The binder covers a surface of an LTXXQ motif family protein from Flavobacteriaceae that is formed by two helical stretches and the loop between them, where nonpolar side chains lie among charged ones. The binder is a 66-residue miniprotein, and the target sequence may represent a single domain. All structures and all changes in binding described here come from computation, not from experiment.

Target sequence: MKLQYLNFLLLGFLFLAPVDINAQDPYLQTENKTAEEIAIALTRDYQAELGMTVEQGSKFRQKVEEFQIRRQKIDKMDLPMPEKMVLMKKLSRQETAEIANILTNPQLRAYKRLKRSMQPEQVTIN

Starting binder sequence: SSNASPEEIEKRMESMVENFMDEQPEEDVRKFIEPFKEIYGLSDEEWERIVKTAFERVKARRRAAQ

Predicted complex (target, then binder):
Amino acid sequence: MKLQYLNFLLLGFLFLAPVDINAQDPYLQTENKTAEEIAIALTRDYQAELGMTVEQGSKFRQKVEEFQIRRQKIDKMDLPMPEKMVLMKKLSRQETAEIANILTNPQLRAYKRLKRSMQPEQVTIN
Amino acid sequence: SSNASPEEIEKRMESMVENFMDEQPEEDVRKFIEPFKEIYGLSDEEWERIVKTAFERVKARRRAAQ
């Protein structure tokens, strides 16, 4: 095999490497994780920044789990990725509206700010 | 894609209704999927027909499965 063809094969191999679209938003990861596991991780990470009470944290986890189940259903739909992302963003806005019933106004403002940095694919960045 | 055939649009809208109808009232599902009217370039009349048909078909399918 000529050296030129070997270089082509190496480039082709790199091109075929899996692309993990969840690298920017680890909470969109659904492979090998249940909605419950994701909700526990999200609640723990937000708890550190929001200072939620035990009761708020329990309600937050339950609500996040409900919405994670809905995101996993969207992911399995036979739709083009751009259309799935429209649904994901609408779902994220609906989640924030329901989280608003759990948090105080200062906590909710912090939640919205943190969501842009921690879960960027679930919000409009531009 | 925005180039979907009318038949594909109907199937996609039905799938969306099926996935969300159990979790919230019909009016809230309609708000949730509303962006797709513009995405698919549908008139008010086409949109209302397609969405109404999607709800009717999902409801009928569920009754048949009982």
């Amino acid at each position: 095999m000529k050296l030129q063809y070997l270089n082509f094969l190496l480039l082709g191999f790199l091109f075929l490497a899996p692309v993990d679209i969840n690298a920017q938003d680890p909470y969109l990861q659904t492979e090998n994780k249940t909605a419950e596991e994701i909700a526990i991780a999200l609640t723990r990470d937000y708890q550190a920044e929001l200072g939620m009470t035990v009761e708020q944290g329990s309600k937050f986890r339950q609500k996040v789990e409900e919405f994670q189940i809905r995101r996993q259903k969207i992911d399995k739909m036979d739709l083009p990725m751009p259309e799935k992302m429209v649904l994901m963003k609408k779902l994220s806005r609906q989640e924030t509206a329901e989280i608003a019933n759990i948090l105080t106004n200062p906590q909710l403002r912090a939640y919205k700010r943190l969501k842009r940095s921690m879960q960027p694919e679930q919000v409009t960045i531009n | 894609s925005s180039n979907a055939s009318p038949e594909e649009i109907e199937k996609r809208m039905e799938s969306m209704v099926e996935n969300f109808m159990d979790e919230q009232p019909e009016e809230d599902v309609r708000k949730f999927i509303e962006p797709f009217k513009e995405i698919y370039g549908l008139s008010d009349e086409e949109w209302e027909r397609i969405v109404k048909t999607a709800f009717e078909r999902v409801k009928a399918r569920r009754r048949a499965a009982q």

In the starting design, the binder's first helix lies along target Ile74, Met77, Leu79 and Pro80, and its second covers target Glu83, Val86, Leu87, Lys90 and Leu91. The connecting loop reaches target Arg70, Lys73 and Gln94. Each design is made from the best design so far and compared with it, and every mutation is in the binder.

The first design combines Asn19 to Leu, Lys31 to Ile, Pro35 to Leu and Phe36 to Tyr, and ranks far lower. Originally, Asn19 touches target Met77, Lys31 forms a backbone hydrogen bond with target Lys90, and Pro35 and Phe36 cover target Val86 and its neighbors. The variant cannot be placed reliably on the target, so no single mutation can be blamed.

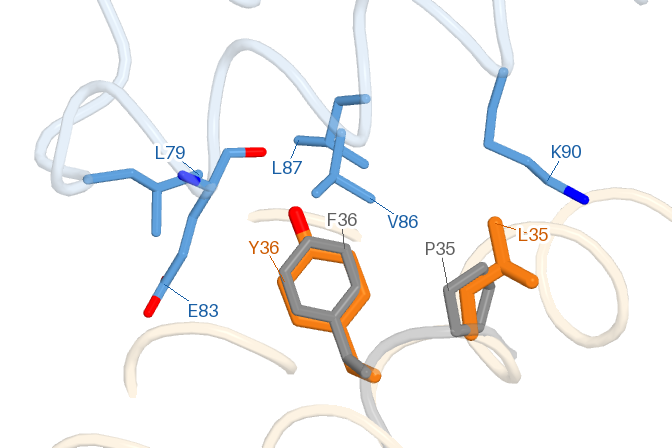
Phe36 to Tyr and Pro35 to Leu, overlaid on the earlier pose near Glu83, Val86, Leu87 and Lys90, with old side chains gray, new ones orange and target residues blue. The close-ups each come from a single predicted structure, whose polar contacts are dashed; the text goes by what most predictions agree on, which may be fewer bonds.

Mutating Ser15 to Asn, Met16 to Val, Phe32 to Tyr and Phe36 to Tyr is predicted to weaken binding greatly. Met16 and both phenylalanines normally meet target Leu87, while Ser15 only grazes target Met77. Shortening Met16 and adding hydroxyls to the rings could disturb this nonpolar cluster, but there is no dependable model of the complex to confirm it.

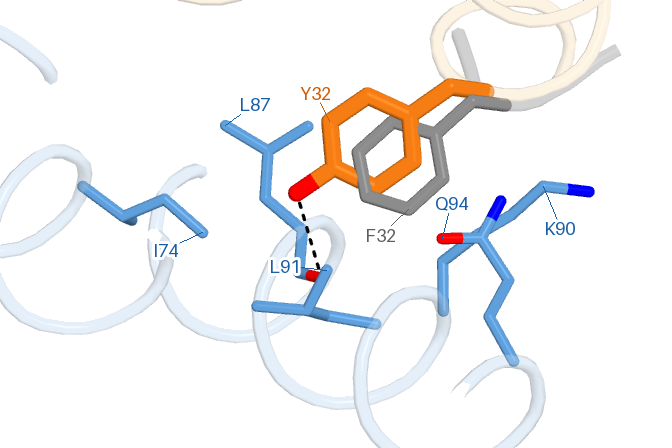
Phe32 to Tyr beside target Leu87, Lys90 and Leu91.

Arg12 to Gln with Phe32 to Met is computed to be strongly unfavorable, and the binder's position becomes uncertain. Neutral glutamine cannot reproduce the salt bridge from Arg12 to target Glu83, and methionine replaces a rigid ring against target Leu87, Lys90 and Leu91. Either mutation could be responsible.

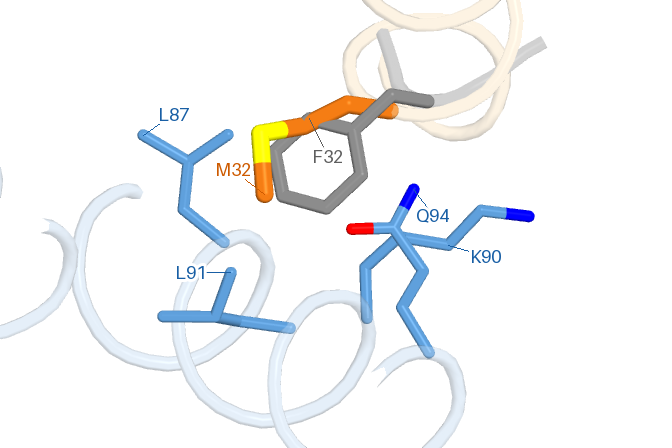
Phe32 to Met near target Leu87, Lys90 and Leu91.

Ser15 to Ile, in the first helix, leaves predicted binding essentially unchanged. Isoleucine reaches target Met77, Asp78 and Leu79, where serine hardly made contact. Binder Met16 loses its hold on target Met77, however, which may offset the gain.

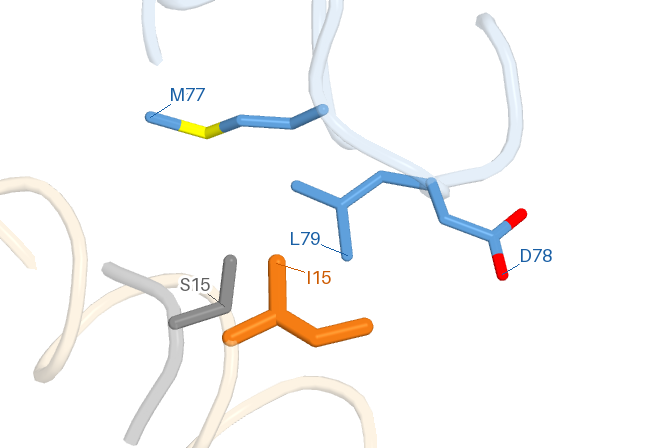
Ser15 to Ile alongside target Met77, Asp78 and Leu79.

With Glu23 mutated to Thr, the design ranks about level. This loop position gives up its salt bridges to target Arg70 and Lys73 and only brushes the arginine. Neighboring binder Asp22 now pairs with target Lys73, plausibly compensating.

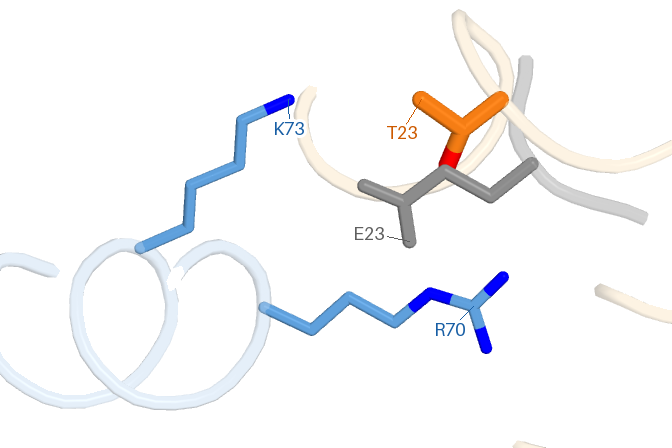
Glu23 to Thr opposite target Arg70 and Lys73.

Asn19 to Trp is predicted to weaken binding. The indole keeps the contact with target Met77 and adds one with target Lys73, so the contacts alone do not explain the decline. A bulky side chain may be hard to accommodate where the first helix approaches the target.

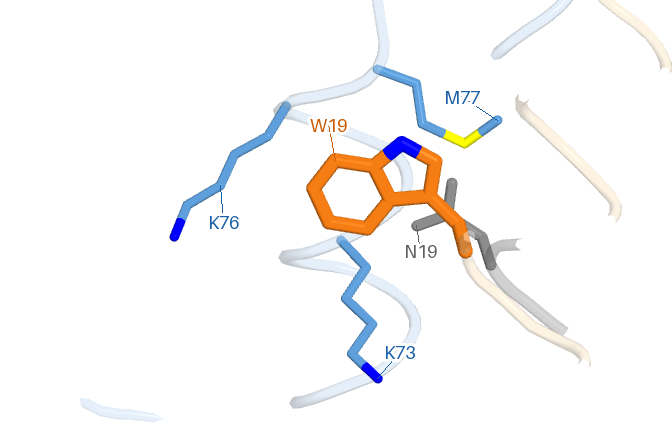
Asn19 to Trp near target Lys73, Lys76 and Met77.

Phe36 to Asp ranks far lower and yields no credible bound arrangement. The ring it removes rests against target Glu83, Val86 and Leu87. A carboxylate here would face nonpolar side chains and a like charge, which probably accounts for the loss.

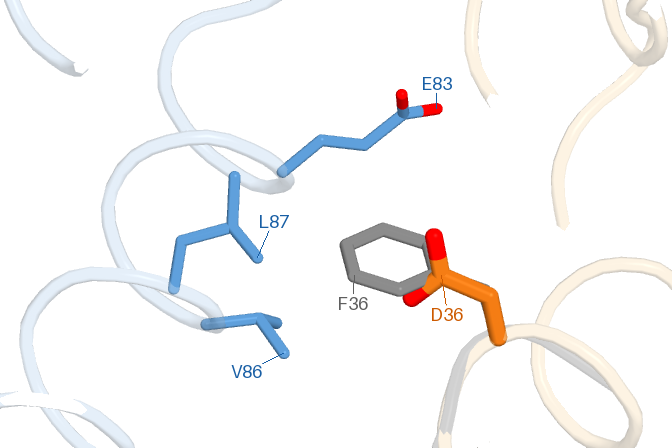
Phe36 to Asp, overlaid on the earlier pose beside target Glu83, Val86 and Leu87.

Replacing Phe20 with Met has little effect on predicted binding. Contact shifts from target Ile74 to target Met77 and Leu87, and binder Glu23 loses its salt bridge to target Arg70. Another sizeable hydrophobic side chain appears able to serve here.

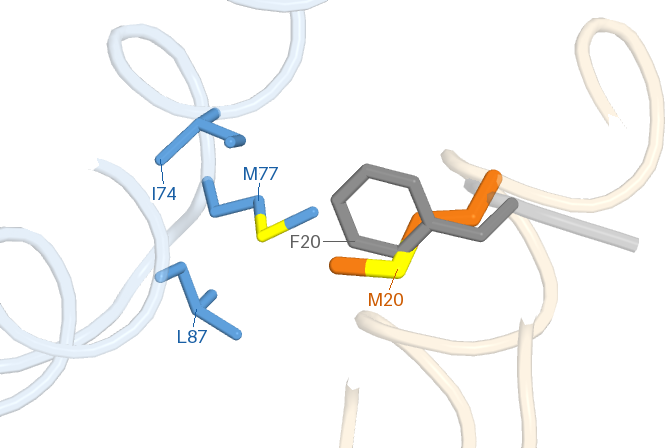
Phe20 to Met among target Ile74, Met77 and Leu87.

Together, Arg12 to Phe, Ser15 to Ala, Phe20 to Val and Glu23 to Gln are computed to be highly unfavorable. They remove the charges that pair with target Glu83, Arg70 and Lys73 and shrink the side chain facing target Ile74. The binder cannot be positioned with confidence and the effects are inseparable, although this is again a steep decline in a design lacking Arg12.

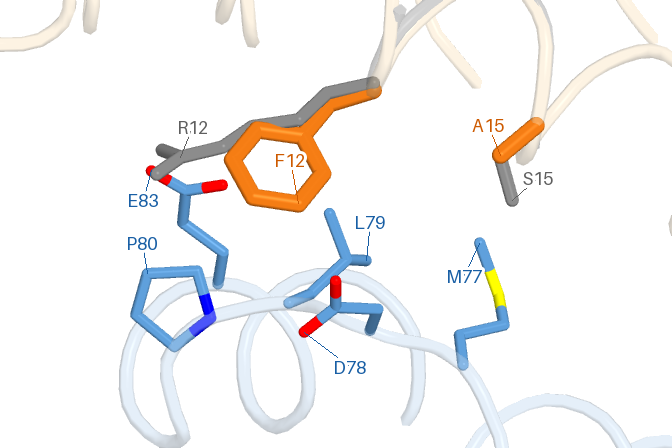
Arg12 to Phe and Ser15 to Ala, overlaid on the earlier pose near target Met77, Leu79, Pro80 and Glu83.

Phe36 to Leu is predicted to strengthen binding and becomes the best design so far. Leucine retains target Glu83 and Leu87 but lets go of Val86. In the first helix, Asn19 gains a backbone hydrogen bond to target Lys73 and Phe20 reaches target Arg70 and Lys73, while Met16 leaves target Leu79. A somewhat smaller, still hydrophobic side chain may let the binder settle more closely.

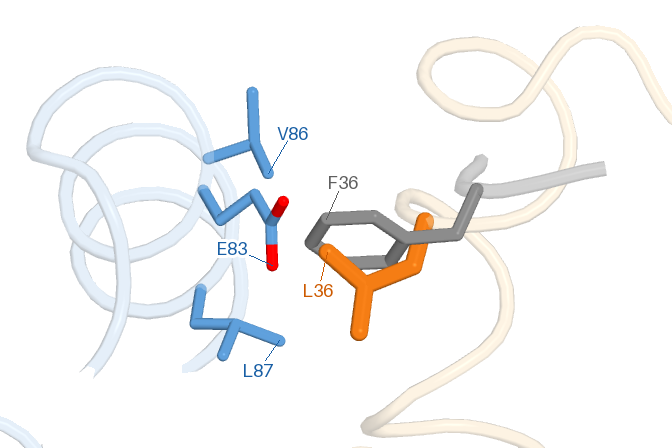
Phe36 to Leu facing target Glu83, Val86 and Leu87.

On this background, Ile39 to Leu is computed to be neutral and is not kept. Leucine adds target Pro82 to the existing contacts with Glu83 and Val86. Gains and losses elsewhere seem to balance, with binder Met16, for example, trading target Leu87 for Leu79.

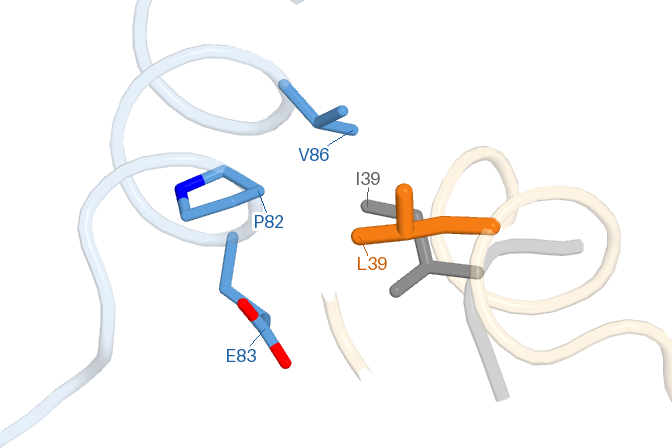
Ile39 to Leu next to target Pro82, Glu83 and Val86.

Pairing Asn19 to Gly with Ile39 to Leu ranks higher, and both mutations are carried forward. Gly19 preserves the backbone hydrogen bond to target Lys73, Leu39 again reaches target Pro82, and Phe20 moves from target Arg70 toward Met77 and Leu87. Because Leu39 alone made no clear difference, the gain points to glycine, at least in this pairing. Removing the side chain may ease close approach, consistent with the tryptophan result.

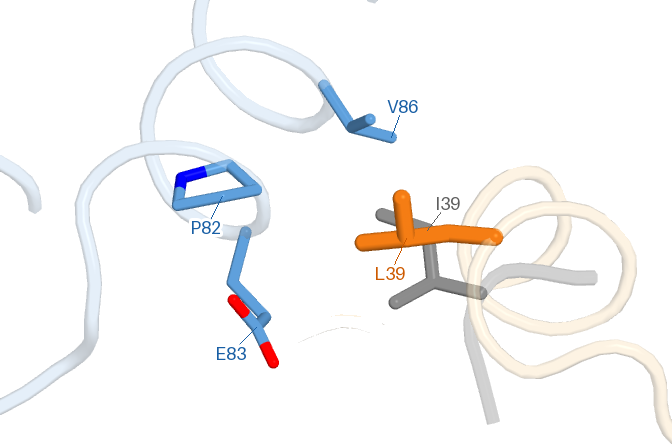
Ile39 to Leu with target Pro82, Glu83 and Val86.

Phe20 to Ser with Phe32 to Leu is computed to be unfavorable. Phe20 had been nestled among target Ile74, Met77 and Leu87, whereas serine scarcely reaches Met77. Leu32 keeps target Leu87, Lys90 and Leu91 but also loses Ile74. Less coverage of this hydrophobic patch is the likely cost.

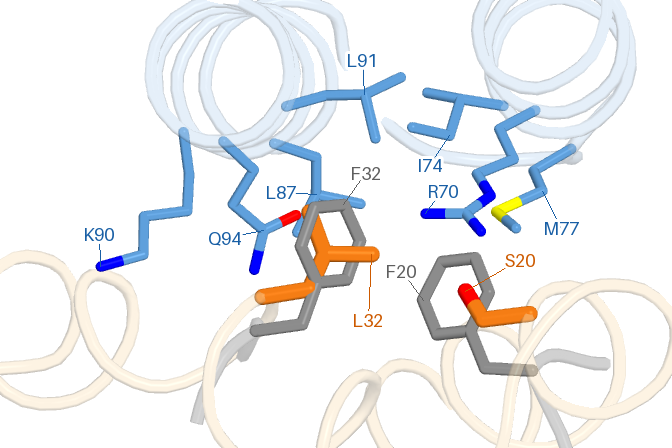
Phe20 to Ser and Phe32 to Leu around target Ile74, Met77, Leu87 and Leu91.

The design with Met16 to Asn and Leu39 to Phe ranks lower. Asn16 exchanges a nonpolar contact with target Leu79 for a hydrogen bond to target Glu83, and binder Arg12 loses its salt bridge to that glutamate. Phe39 touches the same residues as leucine did. The disruption around position 16 is a plausible cause, though it is not tested separately.

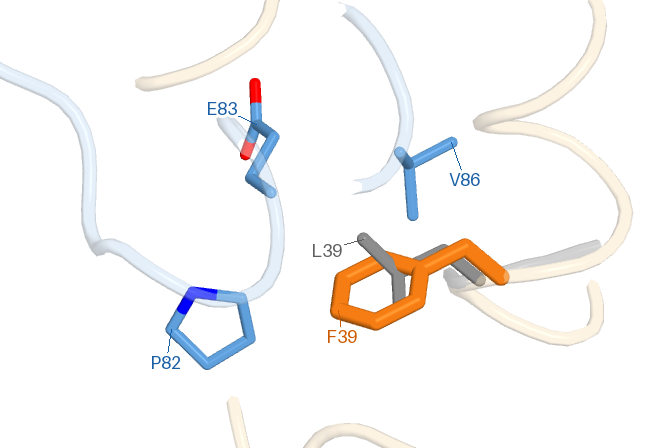
Leu39 to Phe against target Pro82, Glu83 and Val86.

Phe32 to Leu on its own leaves the ranking about the same and is not adopted. Leucine holds target Leu87, Lys90 and Leu91 without reaching Ile74, while binder Phe20 gains contact with target Lys73 and Glu23 loses its salt bridge there. The ring at position 32 thus seems dispensable, which implicates Ser20 in the earlier pair.

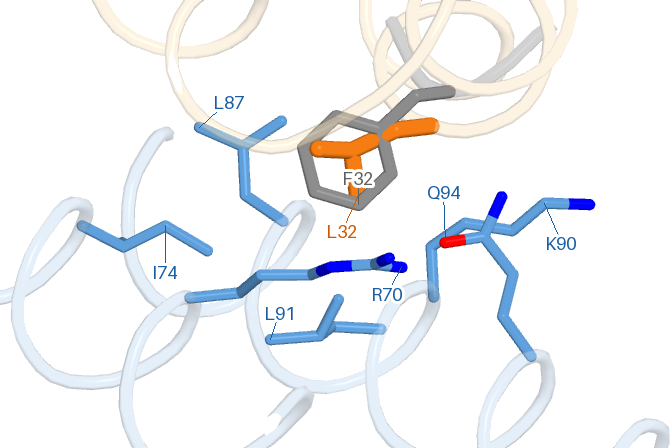
Phe32 to Leu near target Ile74, Leu87, Lys90 and Leu91.

Asp22 to Glu, Glu23 to Met, Gln24 to Ile and Leu36 to Ala are together predicted to weaken binding. Glu22 takes over the salt bridge to target Lys73, Met23 lies against target Ile69, Arg70 and Lys73, and Ile24 skims Arg70. Ala36, however, loses leucine's contacts with target Glu83, Val86 and Leu87, and the backbone hydrogen bond from Gly19 disappears. These losses may outweigh the new loop contacts.

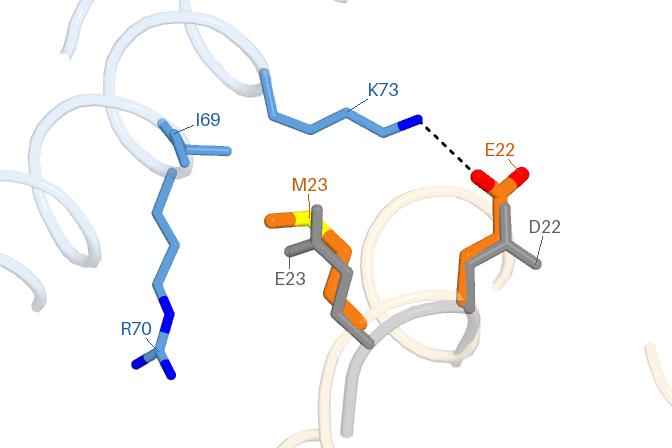
Asp22 to Glu and Glu23 to Met beside target Ile69, Arg70 and Lys73.

Combining Met13 to Ile, Ser15 to Ile, Val29 to Ile and Phe32 to Leu is computed to be favorable, and all four are kept. Ile15 adds contact with target Met77 and Leu79, Leu32 covers target Leu87, Lys90 and Leu91, and Met16 gains target Glu83 and Leu87. Ile13 and Ile29 make no lasting contact with the target but might alter the binder's internal packing. Ile15 and Leu32 were each neutral when tried alone, so the credit belongs to the combination.

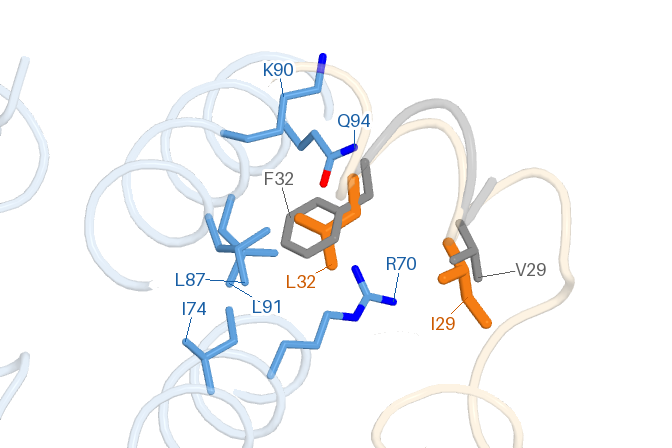
Phe32 to Leu and Val29 to Ile, shown with target Ile74, Leu87, Lys90 and Leu91.

This design is the best overall. It carries Ile13, Ile15, Gly19, Ile29, Leu32, Leu36 and Leu39, ranks far higher than the starting binder, and has a confidently predicted interface.

Final binder sequence: SSNASPEEIEKRIEIMVEGFMDEQPEEDIRKLIEPLKELYGLSDEEWERIVKTAFERVKARRRAAQ

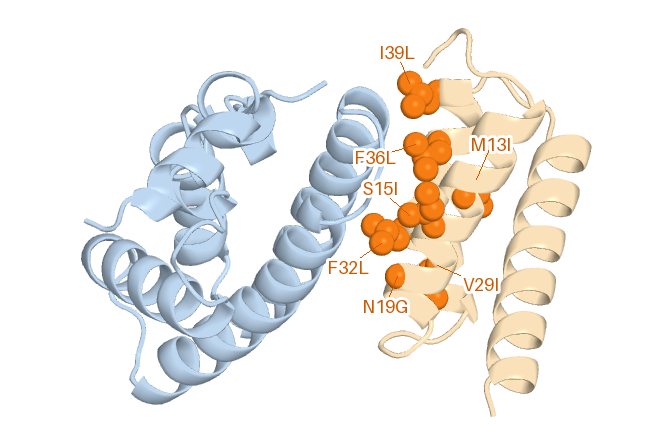
The final complex, with the target pale blue, the binder pale orange and side chains that differ from the start as orange spheres.

For this target, the predictions favor hydrophobic coverage of its Ile74, Met77, Leu79, Val86, Leu87 and Leu91. On the binder's first helix, that means a large nonpolar side chain at position 20, phenylalanine or methionine, together with Met16 and optionally Ile15. Position 19 does best as glycine, whose backbone hydrogen-bonds to target Lys73. On the second helix, position 36 prefers leucine to phenylalanine, position 32 accepts either, and position 39 accepts isoleucine or leucine.

Polar contacts frame this core. Binder Arg12 and Tyr40 engage target Glu83, and every design that loses the Arg12 salt bridge ranks lower, though always with several mutations present. An acidic loop residue at position 22 or 23 can pair with target Lys73. The predictions argue against aspartate at position 36, tryptophan at 19 and serine at 20. Tyrosine or alanine at 36 and valine or asparagine at 16 are also suspect, but only on the evidence of combined mutations.